The target is the cobalamin biosynthesis protein CbiX from Acidimicrobiia, or possibly one domain of it.

Target sequence: MPEPDPSTAIVFVAHGSRADDANDAHVALAHALANRVAPAVYPAFLELAAPSIPDAIDSAVNGGATTVVVLPYFLHPGRHLREHIPEIVAAAADRHPDCDVVLGSAFGDDHALIDVLVDQVHRATDGRSAG

Starting nanobody, numbered sequentially along the chain: QVQLQESGGGLVQAGGSLRLSCTVSGRISDSSAAGWFRQAAGKGREFVAAMRWRRNRTYHTDSVKGRFTISKDSAKNTMYLQMNSLKPEDTAVYYCAHNNRRFIGRNSWAYDNWGQGTQVTVSS

Here is the predicted structure of the unmutated complex.
Amino acid sequence: MPEPDPSTAIVFVAHGSRADDANDAHVALAHALANRVAPAVYPAFLELAAPSIPDAIDSAVNGGATTVVVLPYFLHPGRHLREHIPEIVAAAADRHPDCDVVLGSAFGDDHALIDVLVDQVHRATDGRSAG
Amino acid sequence: QVQLQESGGGLVQAGGSLRLSCTVSGRISDSSAAGWFRQAAGKGREFVAAMRWRRNRTYHTDSVKGRFTISKDSAKNTMYLQMNSLKPEDTAVYYCAHNNRRFIGRNSWAYDNWGQGTQVTVSS
């Protein structure tokens, strides 16, 4: 009898900001994402806000996740994506040897982003009908 | 030092199959992760599939699920990509990649060691 895999969980990562409303926007986006996907979604911040990435991963594993996907909400691969986040993910994988920790693709790497930008350009450049 | 070499590429008709091999010179630890990426002309390296040596669980990009299977033979220090039902859009240089850390990366910059690549060309 197959046991349901208790879960994949998403740790949805922003940089973090001293501006609380930026951090609140990230949490709101995480909640919107959670309404559209099956895995639980844990918002997290690299710095300047709670929860940290390590704490969010630990919470996901403690909540029963056997796979944690760290999903970086970053546009471009700078030092945070190339060095800092991988170090954090590697340390978390060492703490949780029975869990697979997956570093997902960054938001900016998704090919669908071009479609979003095209739509934004179209909306910004469309004249009003009925002028 | 871990060195990786791909083989098994070639020209194949759409609907055909190929099996790629990635031979490792050096030691692959049980905690390491390995995978396959591909690069079409003029594009960046795209994640195809990955697994950890210690686990049977595999991860595939959506466009290859059900068609491609990553596997390993630890006794031969070899990783494989079985590619079935090939499509023209699968045409690319295929690279094997490896990191010595316990996580699976879907981005190319998460991997420390790379093979030289093997060309796969799928004609219509």

All structures and binding outcomes here were computed, not measured.

## Design 1: F103I and N107D

Both substitutions lay in the binder's CDR3. Phe103 had packed against the target's Pro86, Val89, Ala90, Val101 and Leu103, while Asn107 had hydrogen-bonded to the backbone of target Gly104. Predicted affinity rose sharply, and this design became the parent sequence. Ile103 kept only Val89 and Ala90, and Asp107 hydrogen-bonded to target Ser105 despite the like charge of target Asp109 nearby. These contacts do not readily explain so large a gain, and neither substitution can be credited alone.

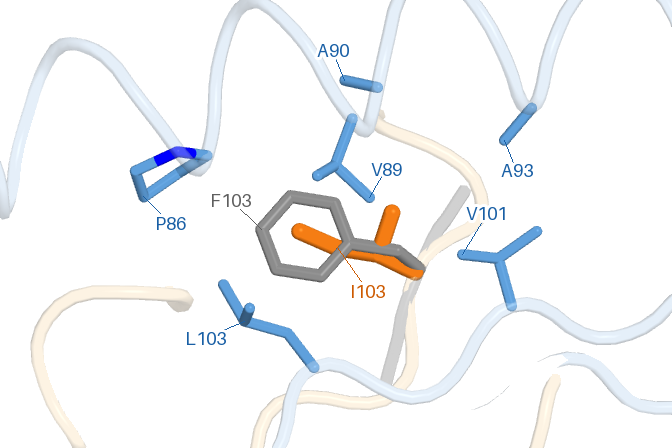
F103I beside target Val89, Ala90 and Leu103, with the old side chain gray, the new one orange and target residues blue. These views use one predicted model apiece and draw its polar contacts as dashes; the description keeps to bonds found in a majority of the models.

## Design 2: R52P and Y59R

In CDR2, Arg52 had formed a salt bridge with target Asp100 and hydrogen bonds to the backbone of Pro97 and Cys99. Tyr59 had packed on target Thr67, Asp100 and Val102, also hydrogen-bonding to Asp100. The calculation strongly disfavored the pair. No reliable binding geometry emerged; proline cannot make arginine's polar contacts and may have distorted the loop, though losing the tyrosine ring could matter too.

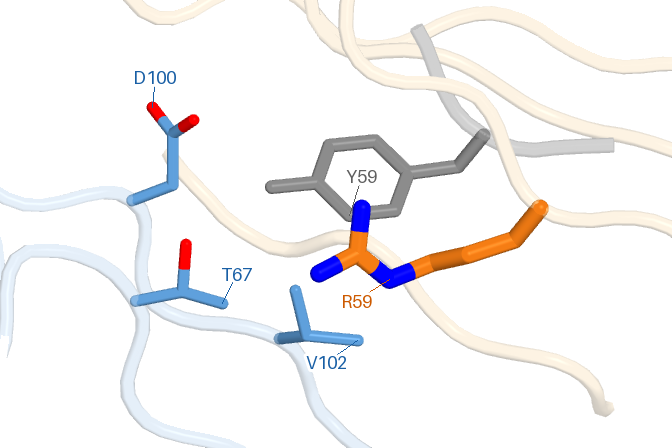
Y59R with target Thr67, Asp100 and Val102.

## Design 3: R106E and D107Q

The binder's Arg106 had lain against target Val102 and paired its backbone with Leu103, and Asp107 had engaged target Ser105. The design was a poorer predicted binder. Glu106 kept the backbone pairing, and Gln107 hydrogen-bonded to both Ser105 and Asp109 of the target, so lost contacts were not the obvious cause. Reversing the charge at 106 may have been unwelcome on this acidic target.

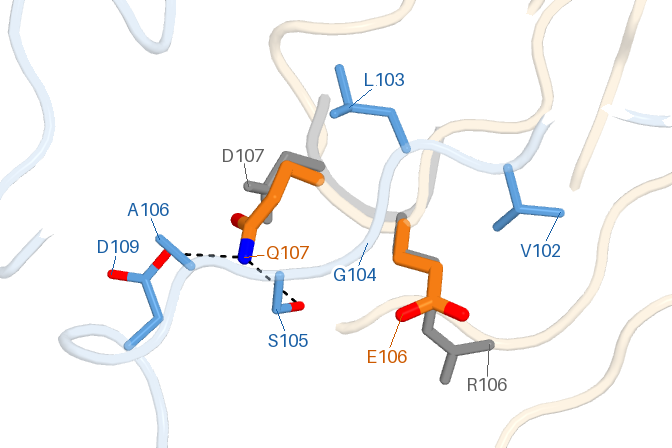
R106E and D107Q with target Val102, Leu103, Ser105 and Asp109.

## Design 4: S31R and G105A

Ser31 in CDR1 had only grazed target Asp94, and Gly105 in CDR3 had just brushed target Leu103. The modelled interaction became much stronger, and both substitutions entered the parent sequence. Arg31 was long enough to form a salt bridge with Asp94, a plausible source of the gain. Ala105 still made little contact, but may have helped by stiffening the loop.

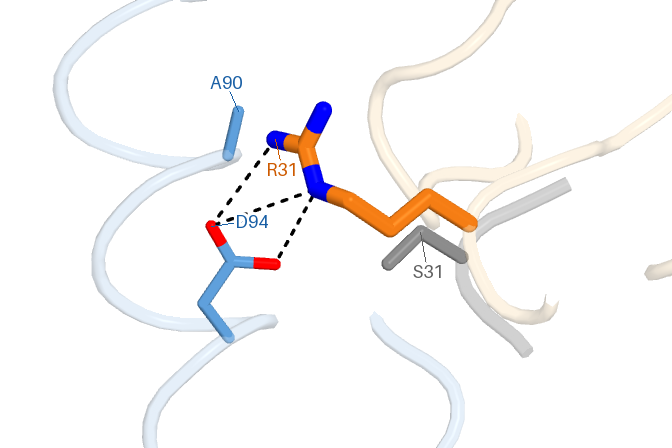
S31R with target Ala90 and Asp94.

## Design 5: R31V and R52K

These substitutions replaced the binder arginines that bridged to target Asp94 and Asp100, respectively. Predicted affinity fell steeply. Val31 had no stable contact, and Lys52 only skimmed target Ala93, losing both the salt bridge and the hydrogen bonds to the target's backbone. Lysine retains the charge, but probably could not reproduce the spread of hydrogen bonds from a guanidinium group. The loss at 31 may have contributed as well.

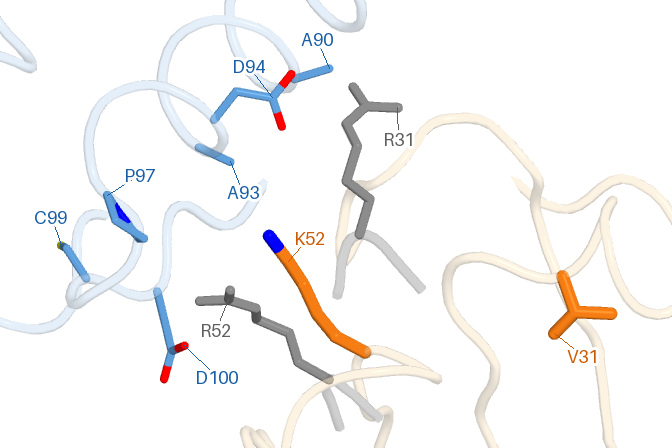
R31V and R52K with target Asp94, Pro97, Cys99 and Asp100.

## Design 6: R101W and R106N

In CDR3, Arg101 had rested lightly near target Pro86, Ala90 and Ala93, while Arg106 had paired with the backbone of target Leu103 and packed on Gly104. The pair was predicted to be very harmful. The complex could not be modelled with confidence, leaving the cause uncertain. A bulky indole may fit poorly beside the target helix, and asparagine tends to be a weak strand former.

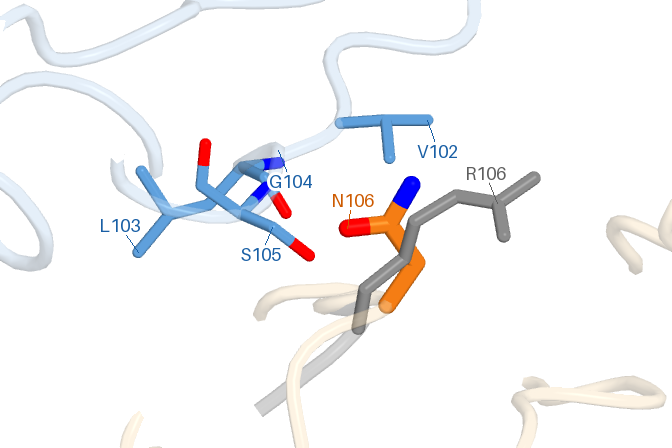
R106N with target Val102, Leu103, Gly104 and Ser105.

## Design 7: D107N and W109E

The binder's Asp107 had hydrogen-bonded to target Ser105, and its Trp109 had packed against target Leu81, Arg82 and Pro86. The result was a far poorer predicted binder. Asn107 lost Ser105, and Glu109 packed only on Arg82. A carboxylate presumably could not cover the nonpolar surface beneath the indole, although both positions had changed.

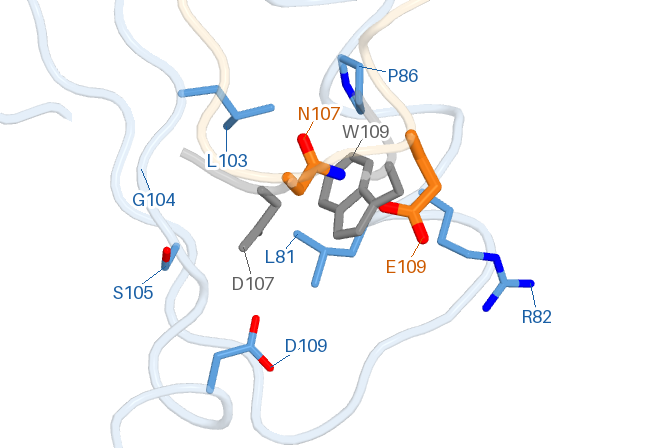
D107N and W109E with target Leu81, Arg82, Pro86 and Ser105.

## Design 8: W109D

Here the binder's Trp109, lying on target Leu81, Arg82 and Pro86, was replaced alone. The modelled interaction grew much weaker. The new aspartate formed a salt bridge with Arg82, but the packing disappeared and the binder's Asp107 let go of target Ser105. An exposed ion pair was apparently a poor exchange for a large ring that may also steady the loop.

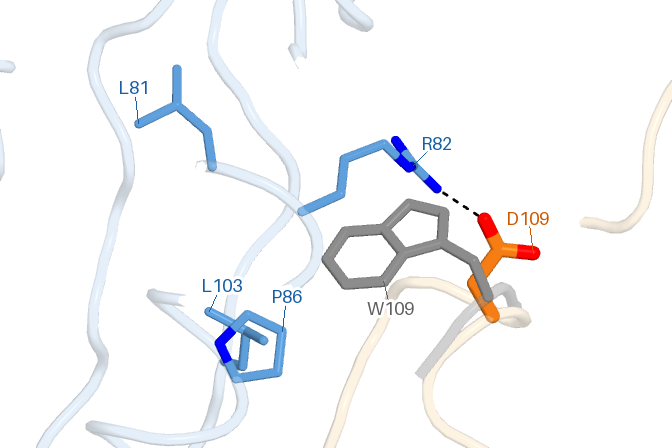
W109D with target Leu81, Arg82 and Pro86.

## Design 9: R106L

The binder's Arg106 had contributed a backbone hydrogen bond to target Leu103 and packing on Gly104, but no salt bridge. The calculation favored the substitution, and it joined the parent sequence. Leu106 preserved both contacts and also packed on target Val102. The positive charge was thus dispensable, and a nonpolar side chain seems to suit this strand surface better.

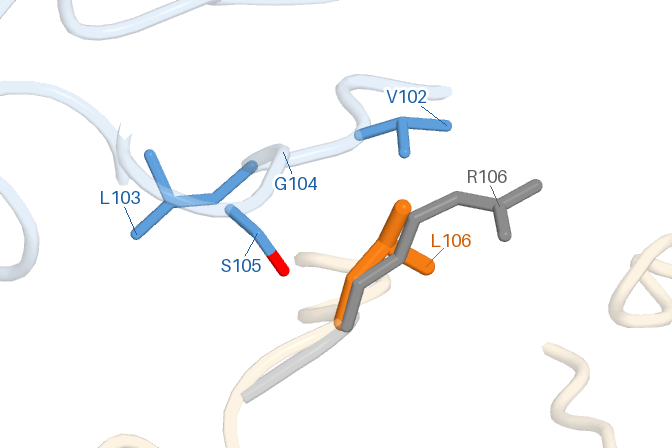
R106L with target Val102, Leu103 and Gly104.

## Design 10: R101F and W109Y

The binder's Arg101 had now been packing on target Ala90, with Trp109 still on target Leu81, Arg82 and Pro86. Predicted affinity dropped a long way. Phe101 met target Pro86, Tyr109 lay on Leu81 and Leu103, and the nanobody shifted, breaking Arg52's hydrogen bonds to the target's backbone. Either a smaller ring at 109 or a rigid one at 101 could have unsettled the fit.

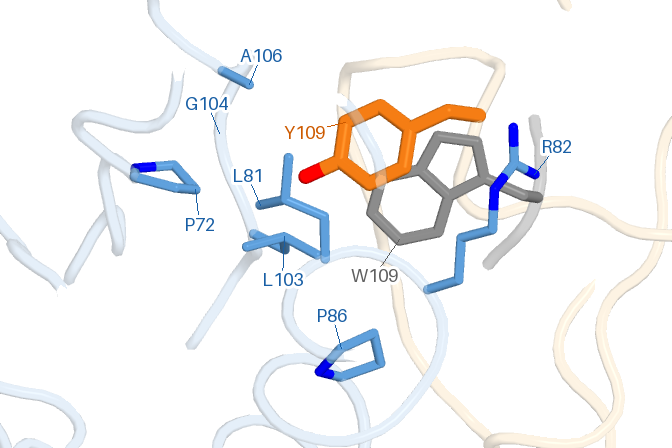
W109Y with target Leu81, Arg82, Pro86 and Leu103.

## Design 11: I104T and L106K

Ile104 in CDR3 had paired its backbone with target Val101 and Leu103, and Leu106 with Leu103; both side chains had packed on target Val102. The design was heavily disfavored by the calculation. It yielded no dependable docked structure. Both replacements can still form backbone hydrogen bonds, so the likelier loss was the nonpolar cover over the paired strands.

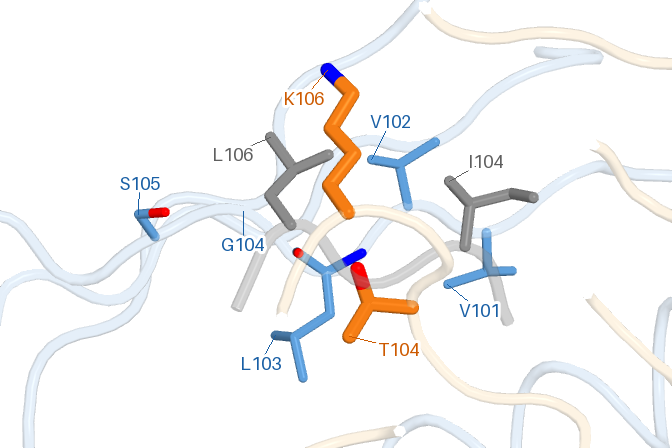
I104T and L106K laid onto the parent's pose, with target Val101, Val102 and Leu103.

## Design 12: D30G and D107N

Asp30 in CDR1 had made no lasting target contact, whereas Asp107 had been bonded to target Ser105. The substitutions were predicted to do considerable harm. Gly30 remained out of contact, and Asn107 hydrogen-bonded to target Asp109 and the backbone of Ala106. However, the binder moved, and its Arg31 lost target Asp94. Relieving the like-charge pairing was evidently not enough, and glycine may have loosened CDR1.

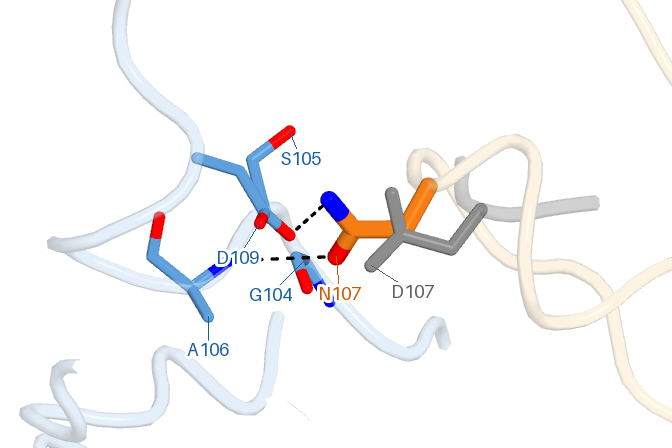
D107N with target Ser105, Ala106 and Asp109.

## Design 13: R55G and R57K

In CDR2, Arg55 had formed salt bridges with target Asp98 and Asp100, while Arg57 had bridged to target Asp5 and hydrogen-bonded to Thr67. The modelled interaction weakened. Gly55 made no steady contact, and Lys57 reached target Asp100 and the backbone of Cys99 as the nanobody slid. One lysine probably could not make up for Arg55's grip on the acidic patch.

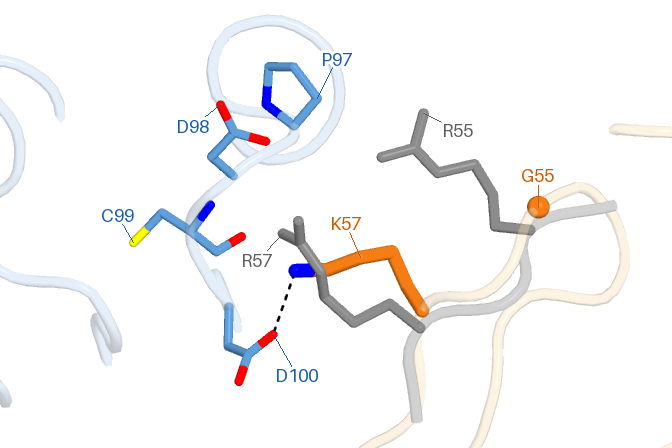
R55G and R57K with target Asp98, Cys99 and Asp100, the old binder laid onto the new pose.

## Design 14: R31V and R101Y

The binder's Arg31 had bridged to target Asp94, and its Arg101 had packed on target Ala90. This was a much poorer predicted binder. Val31 again lost contact, while Tyr101 packed on target Pro86 and Glu87 and hydrogen-bonded to the backbone of Arg82. The pose changed, with the binder's Arg52 leaving target Asp100 for Asp94. The new ring contacts apparently did not offset the disrupted salt bridges.

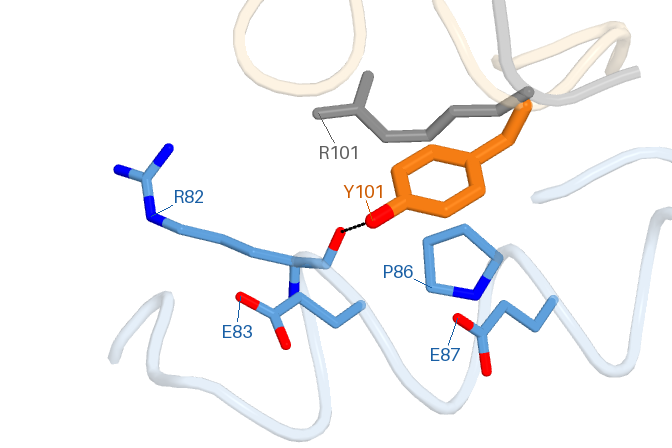
R101Y with target Arg82, Pro86 and Glu87, the old binder laid onto the new pose.

## Design 15: R57Y and A110V

Arg57 in CDR2 had made polar contacts with target Asp5 and Thr67, and Ala110 in CDR3 had had no consistent partner. Predicted affinity rose, and both substitutions passed into the parent sequence. Tyr57 packed across target Thr67, Asp100 and Val102, partly taking over from the binder's Tyr59. Val110 reached target Pro86, and the neighboring Trp109 gained target Pro77 and a hydrogen bond to the backbone of Leu81. Better packing at either site could explain the gain.

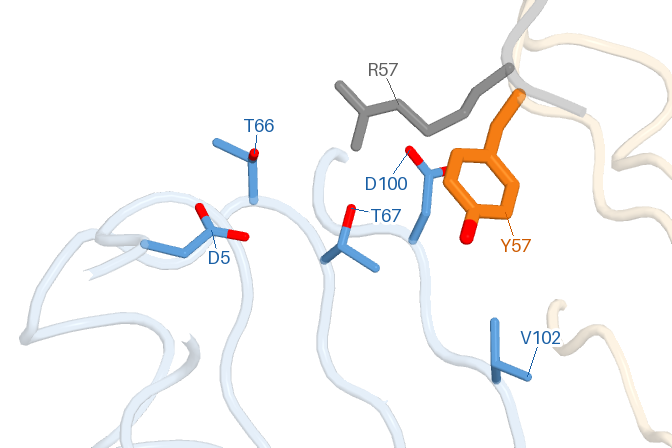
R57Y with target Asp5, Thr67, Asp100 and Val102.

## Design 16: R102E and I104R

Arg102 in CDR3 had packed on target Ala93, Asp94 and Pro97 and formed a salt bridge with Asp94. Ile104 had paired with the target strand at Val101 and Leu103 and covered Val102. The calculation came out strongly against the pair. Glu102 placed a negative charge beside Asp94, and Arg104 bridged to target Asp100 but lost Val101 and Val102 as the binder shifted. Charge repulsion and poorer strand pairing were both plausible causes.

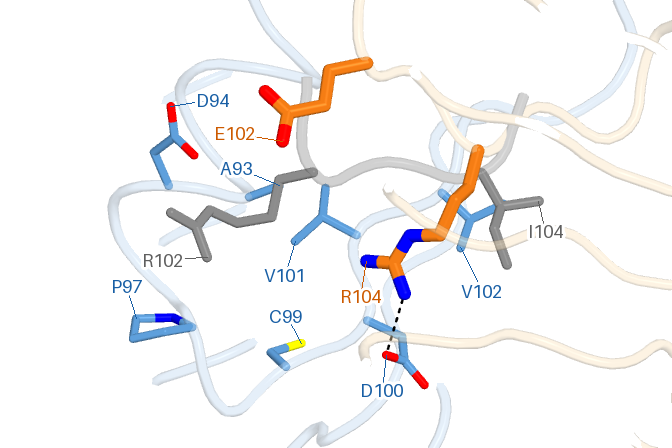
R102E and I104R with target Asp94, Asp100, Val101 and Val102.

## What the target wants

Design 15 was the best overall, a far better predicted binder than the start, with a confidently modelled interface. It carried S31R, R57Y, F103I, G105A, R106L, N107D and A110V.

Its sequence: QVQLQESGGGLVQAGGSLRLSCTVSGRISDRSAAGWFRQAAGKGREFVAAMRWRRNYTYHTDSVKGRFTISKDSAKNTMYLQMNSLKPEDTAVYYCAHNNRRIIALDSWVYDNWGQGTQVTVSS

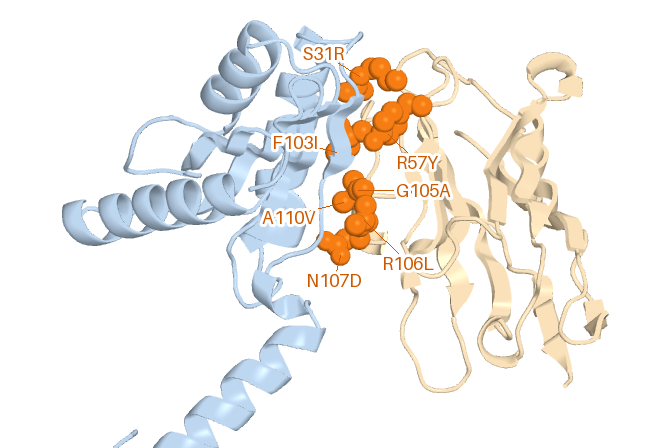
The final complex, with the target pale blue, the binder pale orange and side chains that differ from the start as orange spheres.

The predictions favor a CDR3 that pairs its backbone with the target's Val101 to Leu103 strand, with aliphatic side chains at binder positions 103, 104 and 106. They favor arginines at 31 and 102 facing target Asp94, and at 52 and 55 facing the loop and strand from Pro97 to Asp100. The binder's Tyr57 and Tyr59 cover target Val102, its Asp107 holds Ser105, and its Trp109 and Val110 pack on the patch formed by Pro77, Leu81, Arg82 and Pro86.

The clearest thing to avoid is trading Trp109's packing for a salt bridge. On the weaker evidence of paired substitutions, the predictions also discourage removing those four arginines, putting an acid beside target Asp94, making binder positions 104 or 106 polar, replacing Asp107 with an amide, or placing an aromatic ring at 101.